Student: The target is the bacterial ribonuclease P protein component, with this sequence: MILRTHRFHGHNSLNFVYAKGSSFRASNMSLRVVLNQRRQAYRCAVVVSKKTSKSAVVRNRIRRRIFEQIRLNGEKIQKPWDIVVTVHSDQVAQVTSDELNTTLKKLLLQAGVLE

The starting binder is a nanobody, numbered sequentially along its chain: QVQLQESGGGLVQPGGSLRLSCAASGLDIDDAVVGWFRQAPGKEREFVAMINGLIDSIDYADSVKGRFTISRDNGKNTVYLQMDSLKPEDTAVYYCAAKEGIFGDFRPDSGFLSWGQGTQVTVSS

Here is the predicted structure of the unmutated complex.
């Protein structure tokens, strides 16, 4: 699981990402990112609404899966990126780890987050 | 209409525990930010704890960290505040507040925000 230092808390920092960030899209999720010059390390939030899945168990599974993939790519995230992943499909709970990594890595590369 | 109803307040001795409940209607706590605030007589309302259902994020005021725990029961659409190791300084009216969406805060100028009527917590020596 991703470390707490790499997680968002408080609402004001998410407002900055949506006001100043850039968006990148795949069919089942999207990525919004911005550099946060006040920080030394990246942080990530994963948005899964009830519109994506009515099951809290499924929503939490999606969050855990995405956080783990971000953690596995974390060594390549060398700048203090604020990263918001928004999930649009509950199929993200069921895709293989390889498929999930491929989608996330592509988005992160497109956004310039990975070196 | 969003309605929030607090319950669980009361009189307790220092070191005791209480659990507050905030039952929500007209709002889905899984897609909302729900928080607890408190106001002691003659003081400004202060932040205590919040839970963001969309990103599964929790925050606490420094004064309550390690003693208070915020949680939720999605089946009952209810948010709880477990208050342990209570001190006289915790005496206040406790309010539940909620806002739909992921990026609001509890400031009045941040869009829609609903408040409950409050529940009294008294910690007396």

Tutor: Every structure and outcome here is a computed prediction, not a laboratory measurement.

Student: What does D30G do in the binder's CDR1?

Tutor: This variant is predicted to bind more weakly. D30 rests against the target's K50 and forms a salt bridge with its R59. Glycine has no side chain to do either, and the variant cannot be placed on the target with confidence. A negative charge probably suits this basic patch, and D30 stays.

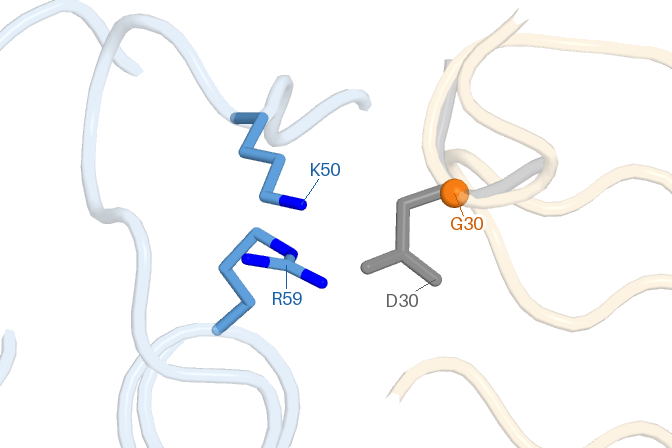
D30G is laid onto the earlier design's pose near target K50 and R59, with the old side chain gray, the new residue orange and target residues blue. Throughout, dashed lines are the polar contacts of just the one model drawn; the discussion ignores those that don't recur across predictions.

Student: What about D56I, in CDR2?

Tutor: The modelled interaction is essentially unchanged. Both aspartate and isoleucine lie against R63, on a target helix, so the charge seems to add little in this setting. The starting design remains the best design so far.

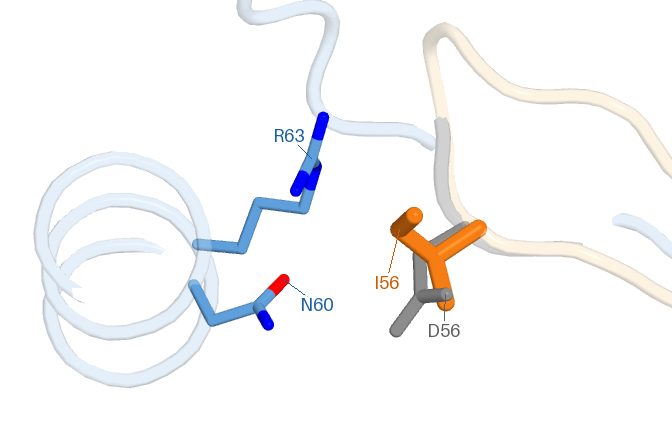
D56I is shown with target N60 and R63.

Student: And L54N, in the same loop?

Tutor: It is expected to hurt, and is not kept. L54 contacts target S49, while its backbone hydrogen-bonds to the backbone of target V48 and to target R63. Asparagine has the same backbone groups, yet no reliable pose emerges. Leucine's nonpolar side chain may help seat the loop where those bonds can form.

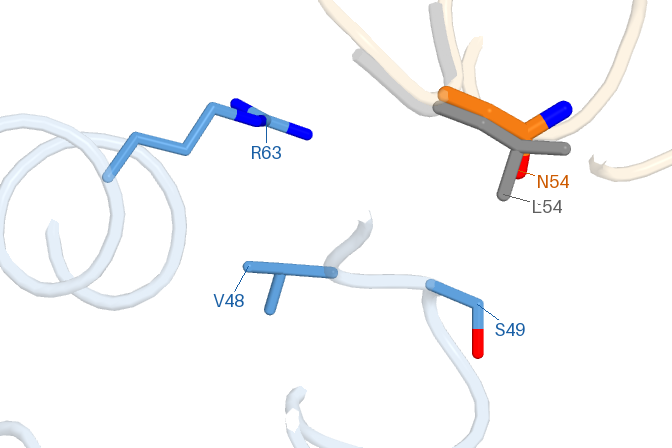
L54N is shown with target V48, S49 and R63.

Student: How does S57D fare, also in CDR2?

Tutor: It is predicted to bind far more tightly. Serine hydrogen-bonds to the backbone of target F8, whereas aspartate bonds to target H9 and the backbone of G10. The binder's CDR3 gains hydrogen bonds too, from D105 to target N15 and from the F106 backbone to target N12. A carboxylate can accept several hydrogen bonds, which may anchor this target loop and settle the neighboring interface. The S57D variant becomes the best design so far.

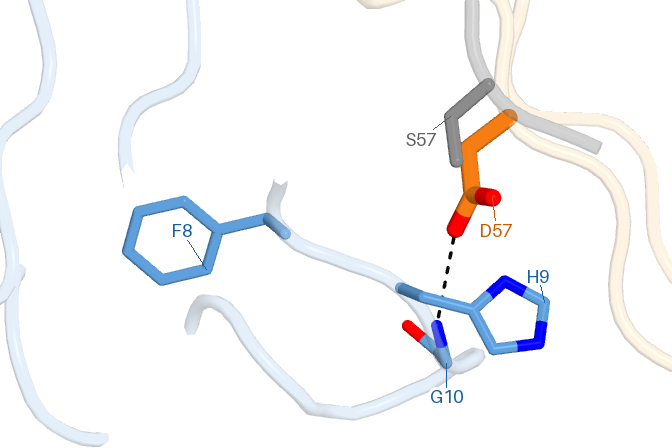
S57D is shown with target F8, H9 and G10.

Student: With that in place, what does D31P do in CDR1?

Tutor: The calculation strongly disfavors it. D31 sits against target S49 and K50 and hydrogen-bonds to the K50 backbone. With proline, the binder's placement becomes uncertain. Proline both removes the carboxylate and constrains the backbone, and either could be responsible. D31 stays.

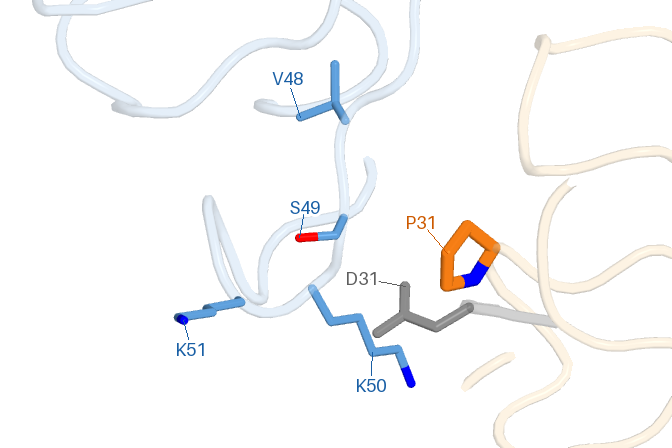
D31P is shown with target V48, S49, K50 and K51.

Student: What happens with R107K, in CDR3?

Tutor: Predicted binding stays about the same. Arginine only grazes target N12, and lysine settles more closely against it without a clear benefit. The change is not carried forward.

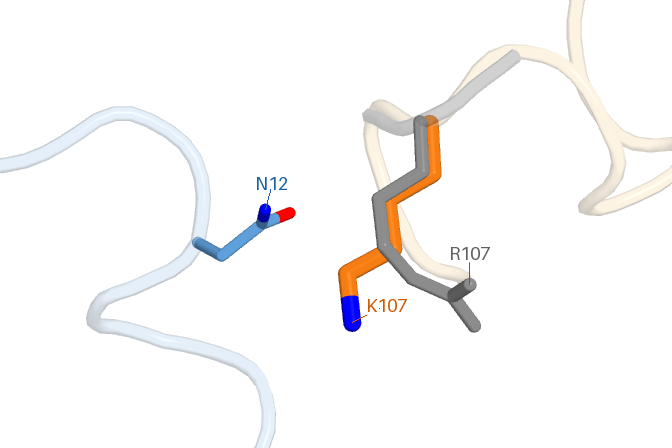
R107K is shown with target N12.

Student: And F106H, next door?

Tutor: The modelled interaction gets much weaker. F106 lies against target H11 and bonds through its backbone to target N12. Histidine contacts target Y18 instead. The binder's framework residue F47 also loses its contact with target H11, and its D105 loses the bond to target N15. The smaller, more polar ring apparently cannot maintain this arrangement, so F106 stays.

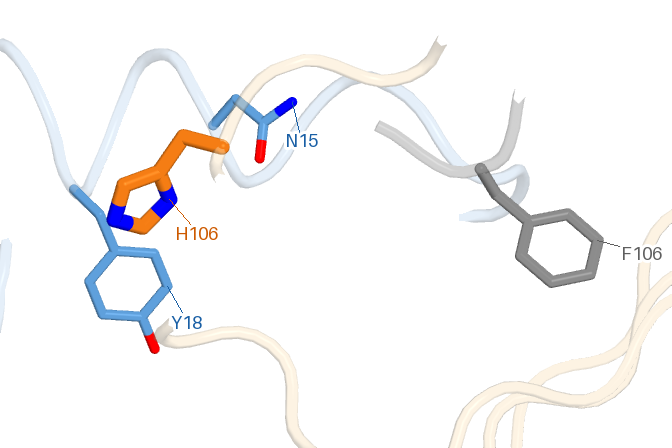
F106H is shown near target N15 and Y18, with the old binder laid onto the new pose.

Student: What does R107H do?

Tutor: The calculation is roughly indifferent. Arginine's faint contact with target N12 disappears, and histidine finds no consistent partner. Together with the lysine variant, this suggests a peripheral position. R107 is retained.

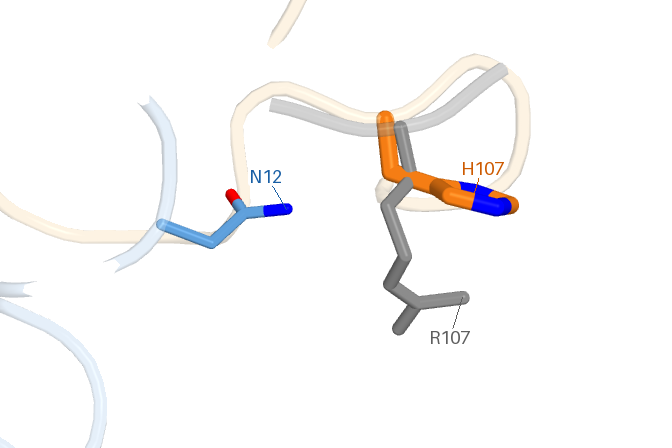
R107H is shown with target N12.

Student: How about G104A, also in CDR3?

Tutor: This change is expected to help. Glycine just brushes target N15, while alanine brushes target H11, N12 and N15. Elsewhere, binder D57 now lies against target H9, although binder I55 loses its contact with target V47 and binder D105 its bond to target N15. These mixed shifts do not clearly explain the gain; alanine may restrict the loop's flexibility. The best design so far is now S57D+G104A.

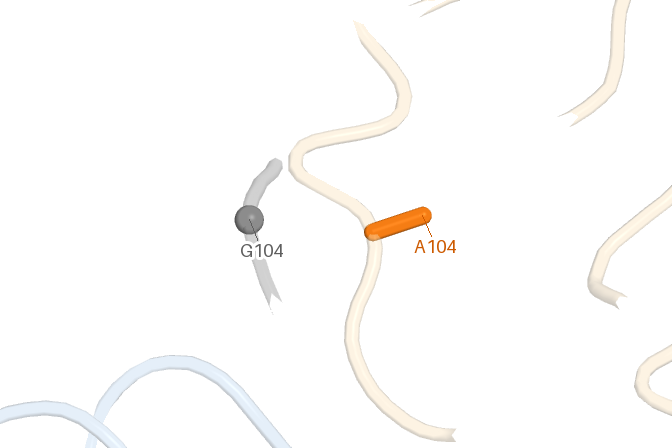
G104A is shown with no target residue close enough to be drawn.

Student: Back in CDR2, what does I55Y do?

Tutor: It is predicted to bind far more weakly. I55 rests on A45, in a target strand, and the tyrosine variant has no dependable pose. A long ring with a polar hydroxyl probably fits poorly where a compact nonpolar side chain sits. I55 stays.

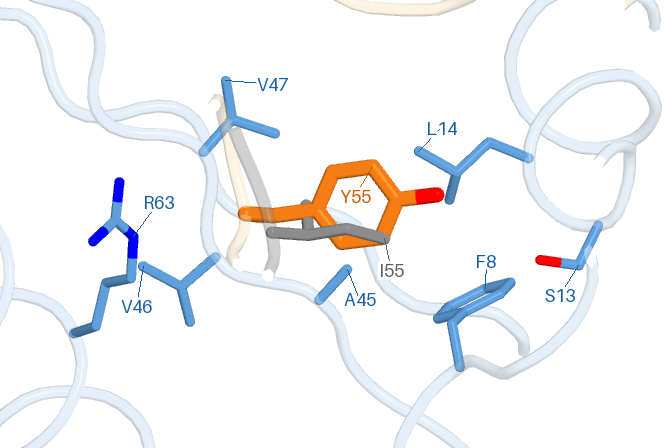
I55Y is shown with target residues including F8, L14, A45 and V47.

Student: And L54F?

Tutor: It is strongly disfavored by the calculation. Like leucine, phenylalanine contacts target V47 and S49 and bonds through its backbone to target R63. It even adds a backbone bond with target V48, while binder G53 gains one to target R63 and binder I55 regains target V47. The contacts therefore do not explain the loss. Leucine is kept, and since asparagine is also disfavored, both its shape and its nonpolar character may matter.

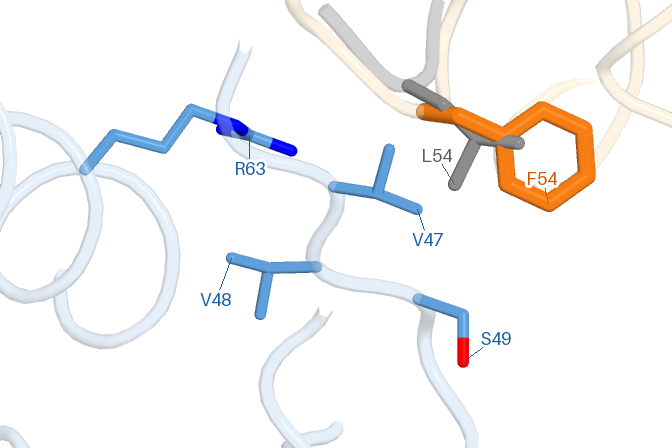
L54F is shown with target V47, V48, S49 and R63.

Student: What comes of F106S, in CDR3?

Tutor: It is expected to hurt badly, and is dropped. Serine makes no lasting contact, giving up phenylalanine's interactions with target H11 and N12. The binder's I58 loses a backbone bond to target H9, and its D59 loses contact with H9 and a bond to H11. Binder G53, L54 and I55 gain contacts with target R63, V48 and V47, respectively, but these evidently do not compensate. F106 may help hold the target loop against CDR2.

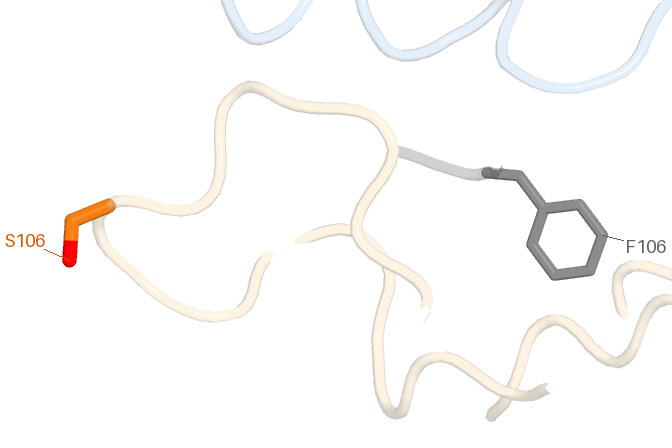
F106S is shown with the old binder laid onto the new pose and no target residue close enough to be drawn.

Student: What if D57S restores the original serine?

Tutor: The modelled interaction becomes far weaker. D57 lies against target H9 and hydrogen-bonds to it and to the G10 backbone. With serine, no pose is predicted confidently. Aspartate thus appears important with A104 present too, and it stays.

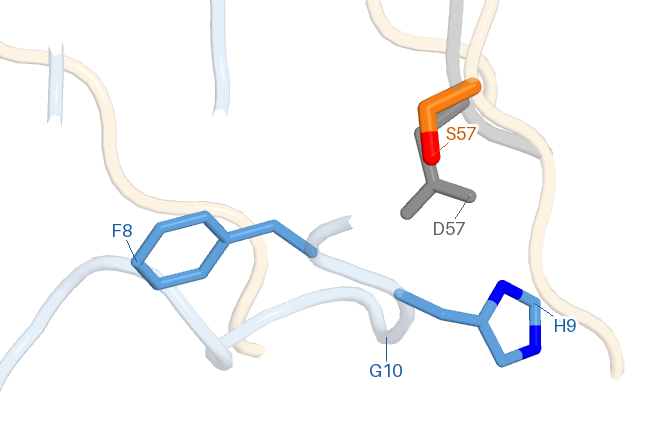
D57S is laid onto the earlier design's pose near target F8, H9 and G10.

Student: How does F106I fare?

Tutor: This variant is predicted to bind much more weakly. Isoleucine still contacts target H11, and binder I55 regains target V47, but the backbone bond to target N12 is gone. Being nonpolar is apparently insufficient. Taken with histidine and serine, this suggests that the site prefers a large, flat, nonpolar ring, so F106 remains.

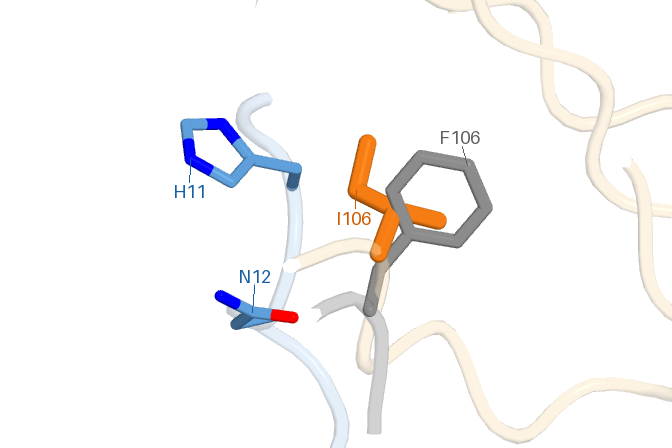
F106I is shown with target H11 and N12.

Student: And D57L?

Tutor: The calculation disfavors it heavily. Leucine only skims target F8, H9 and G10, and cannot make aspartate's side-chain hydrogen bonds. Binder I58 and D59 also lose their contacts with target H9, although binder L54 gains a backbone bond to target V48 and binder I55 touches target V47. Neither serine nor leucine substitutes well, which points to the carboxylate. D57 is kept.

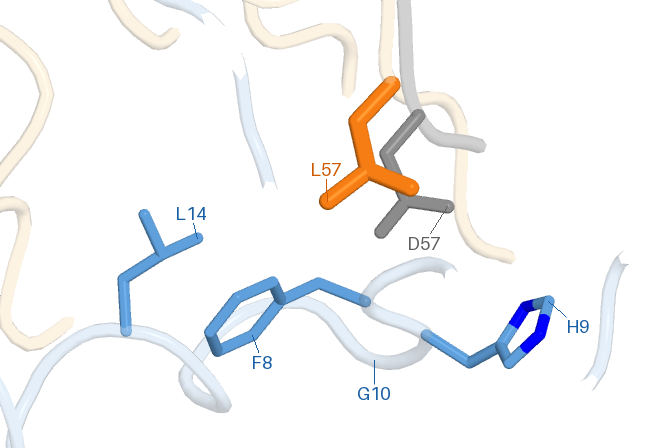
D57L is shown with target F8, H9, G10 and L14.

Student: What does D56I do on top of S57D+G104A?

Tutor: Here the modelled interaction gets stronger. D56 forms a salt bridge with target R63 in this design. Isoleucine trades that for close contact with the same arginine, and binder I55 regains target V47. Arginine offers a hydrocarbon stretch as well as a charge, so nonpolar contact may seat the loop better. The same change is neutral in the starting design, so its value seems to depend on the surrounding sequence. It joins the best design so far.

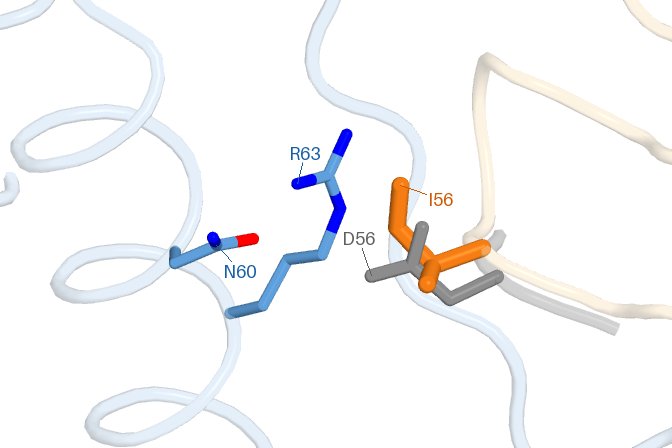
D56I is shown with target N60 and R63.

Student: What about A104G, restoring that glycine?

Tutor: Predicted binding hardly moves. Alanine lightly touches target H11, N12 and N15, and glycine only N15. Alanine's earlier advantage is not evident with I56 present, but glycine offers no clear gain, so A104 stays.

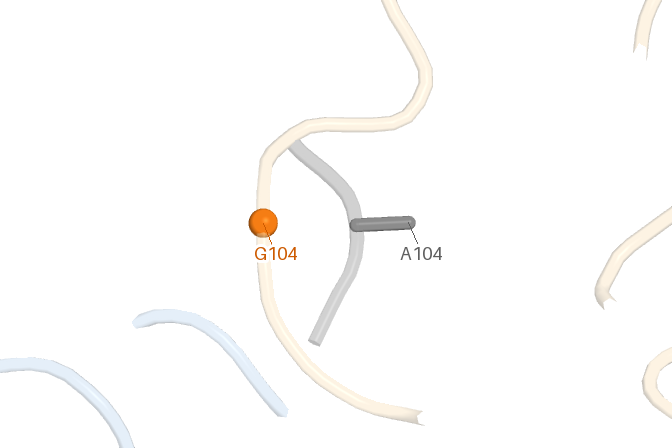
A104G is shown with no target residue close enough to be drawn.

Student: Which design is best overall?

Tutor: D56I+S57D+G104A is predicted to bind far more tightly than the start, with a confidently modelled interface. Its sequence is: QVQLQESGGGLVQPGGSLRLSCAASGLDIDDAVVGWFRQAPGKEREFVAMINGLIIDIDYADSVKGRFTISRDNGKNTVYLQMDSLKPEDTAVYYCAAKEGIFADFRPDSGFLSWGQGTQVTVSS

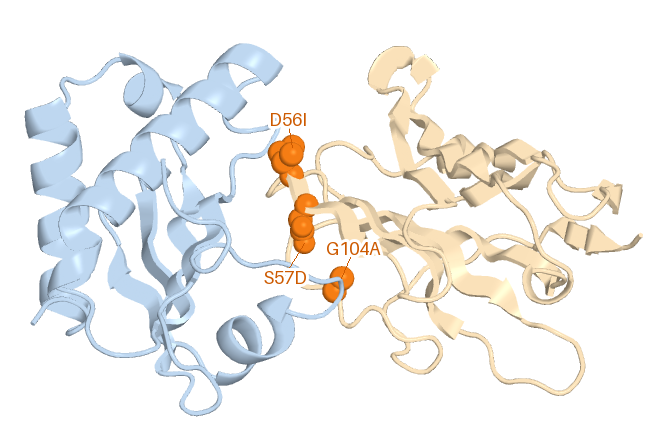
The final complex shows the target in pale blue and the binder in pale orange, with the side chains of D56I+S57D+G104A as orange spheres.

Student: What does this target want from a binder?

Tutor: The predictions favor an acidic CDR1 facing the target's basic patch. Binder D28 and D30 form salt bridges with target K50, D30 also pairs with target R59, and D31 bonds to the K50 backbone. The case for D28 rests on contacts alone.

In CDR2, they favor the aliphatic side chains L54, I55 and I56 against target A45, V47, S49 and R63. Beside these, aspartate at binder position 57 gives the largest predicted gain, bonding to target H9 and G10.

In CDR3, they favor F106 against target H11, which binder F47, M50 and D59 also contact. Binder I102 and F103, neither of them varied, cover the target helix around L14, N15 and Y18. Binder position 107 tolerates lysine or histidine, and position 104 accepts alanine or glycine in the final design.

The predictions argue against glycine at binder position 30, proline at 31, asparagine at 54, bulky rings at 54 or 55, and giving up either the carboxylate at 57 or the phenyl ring at 106.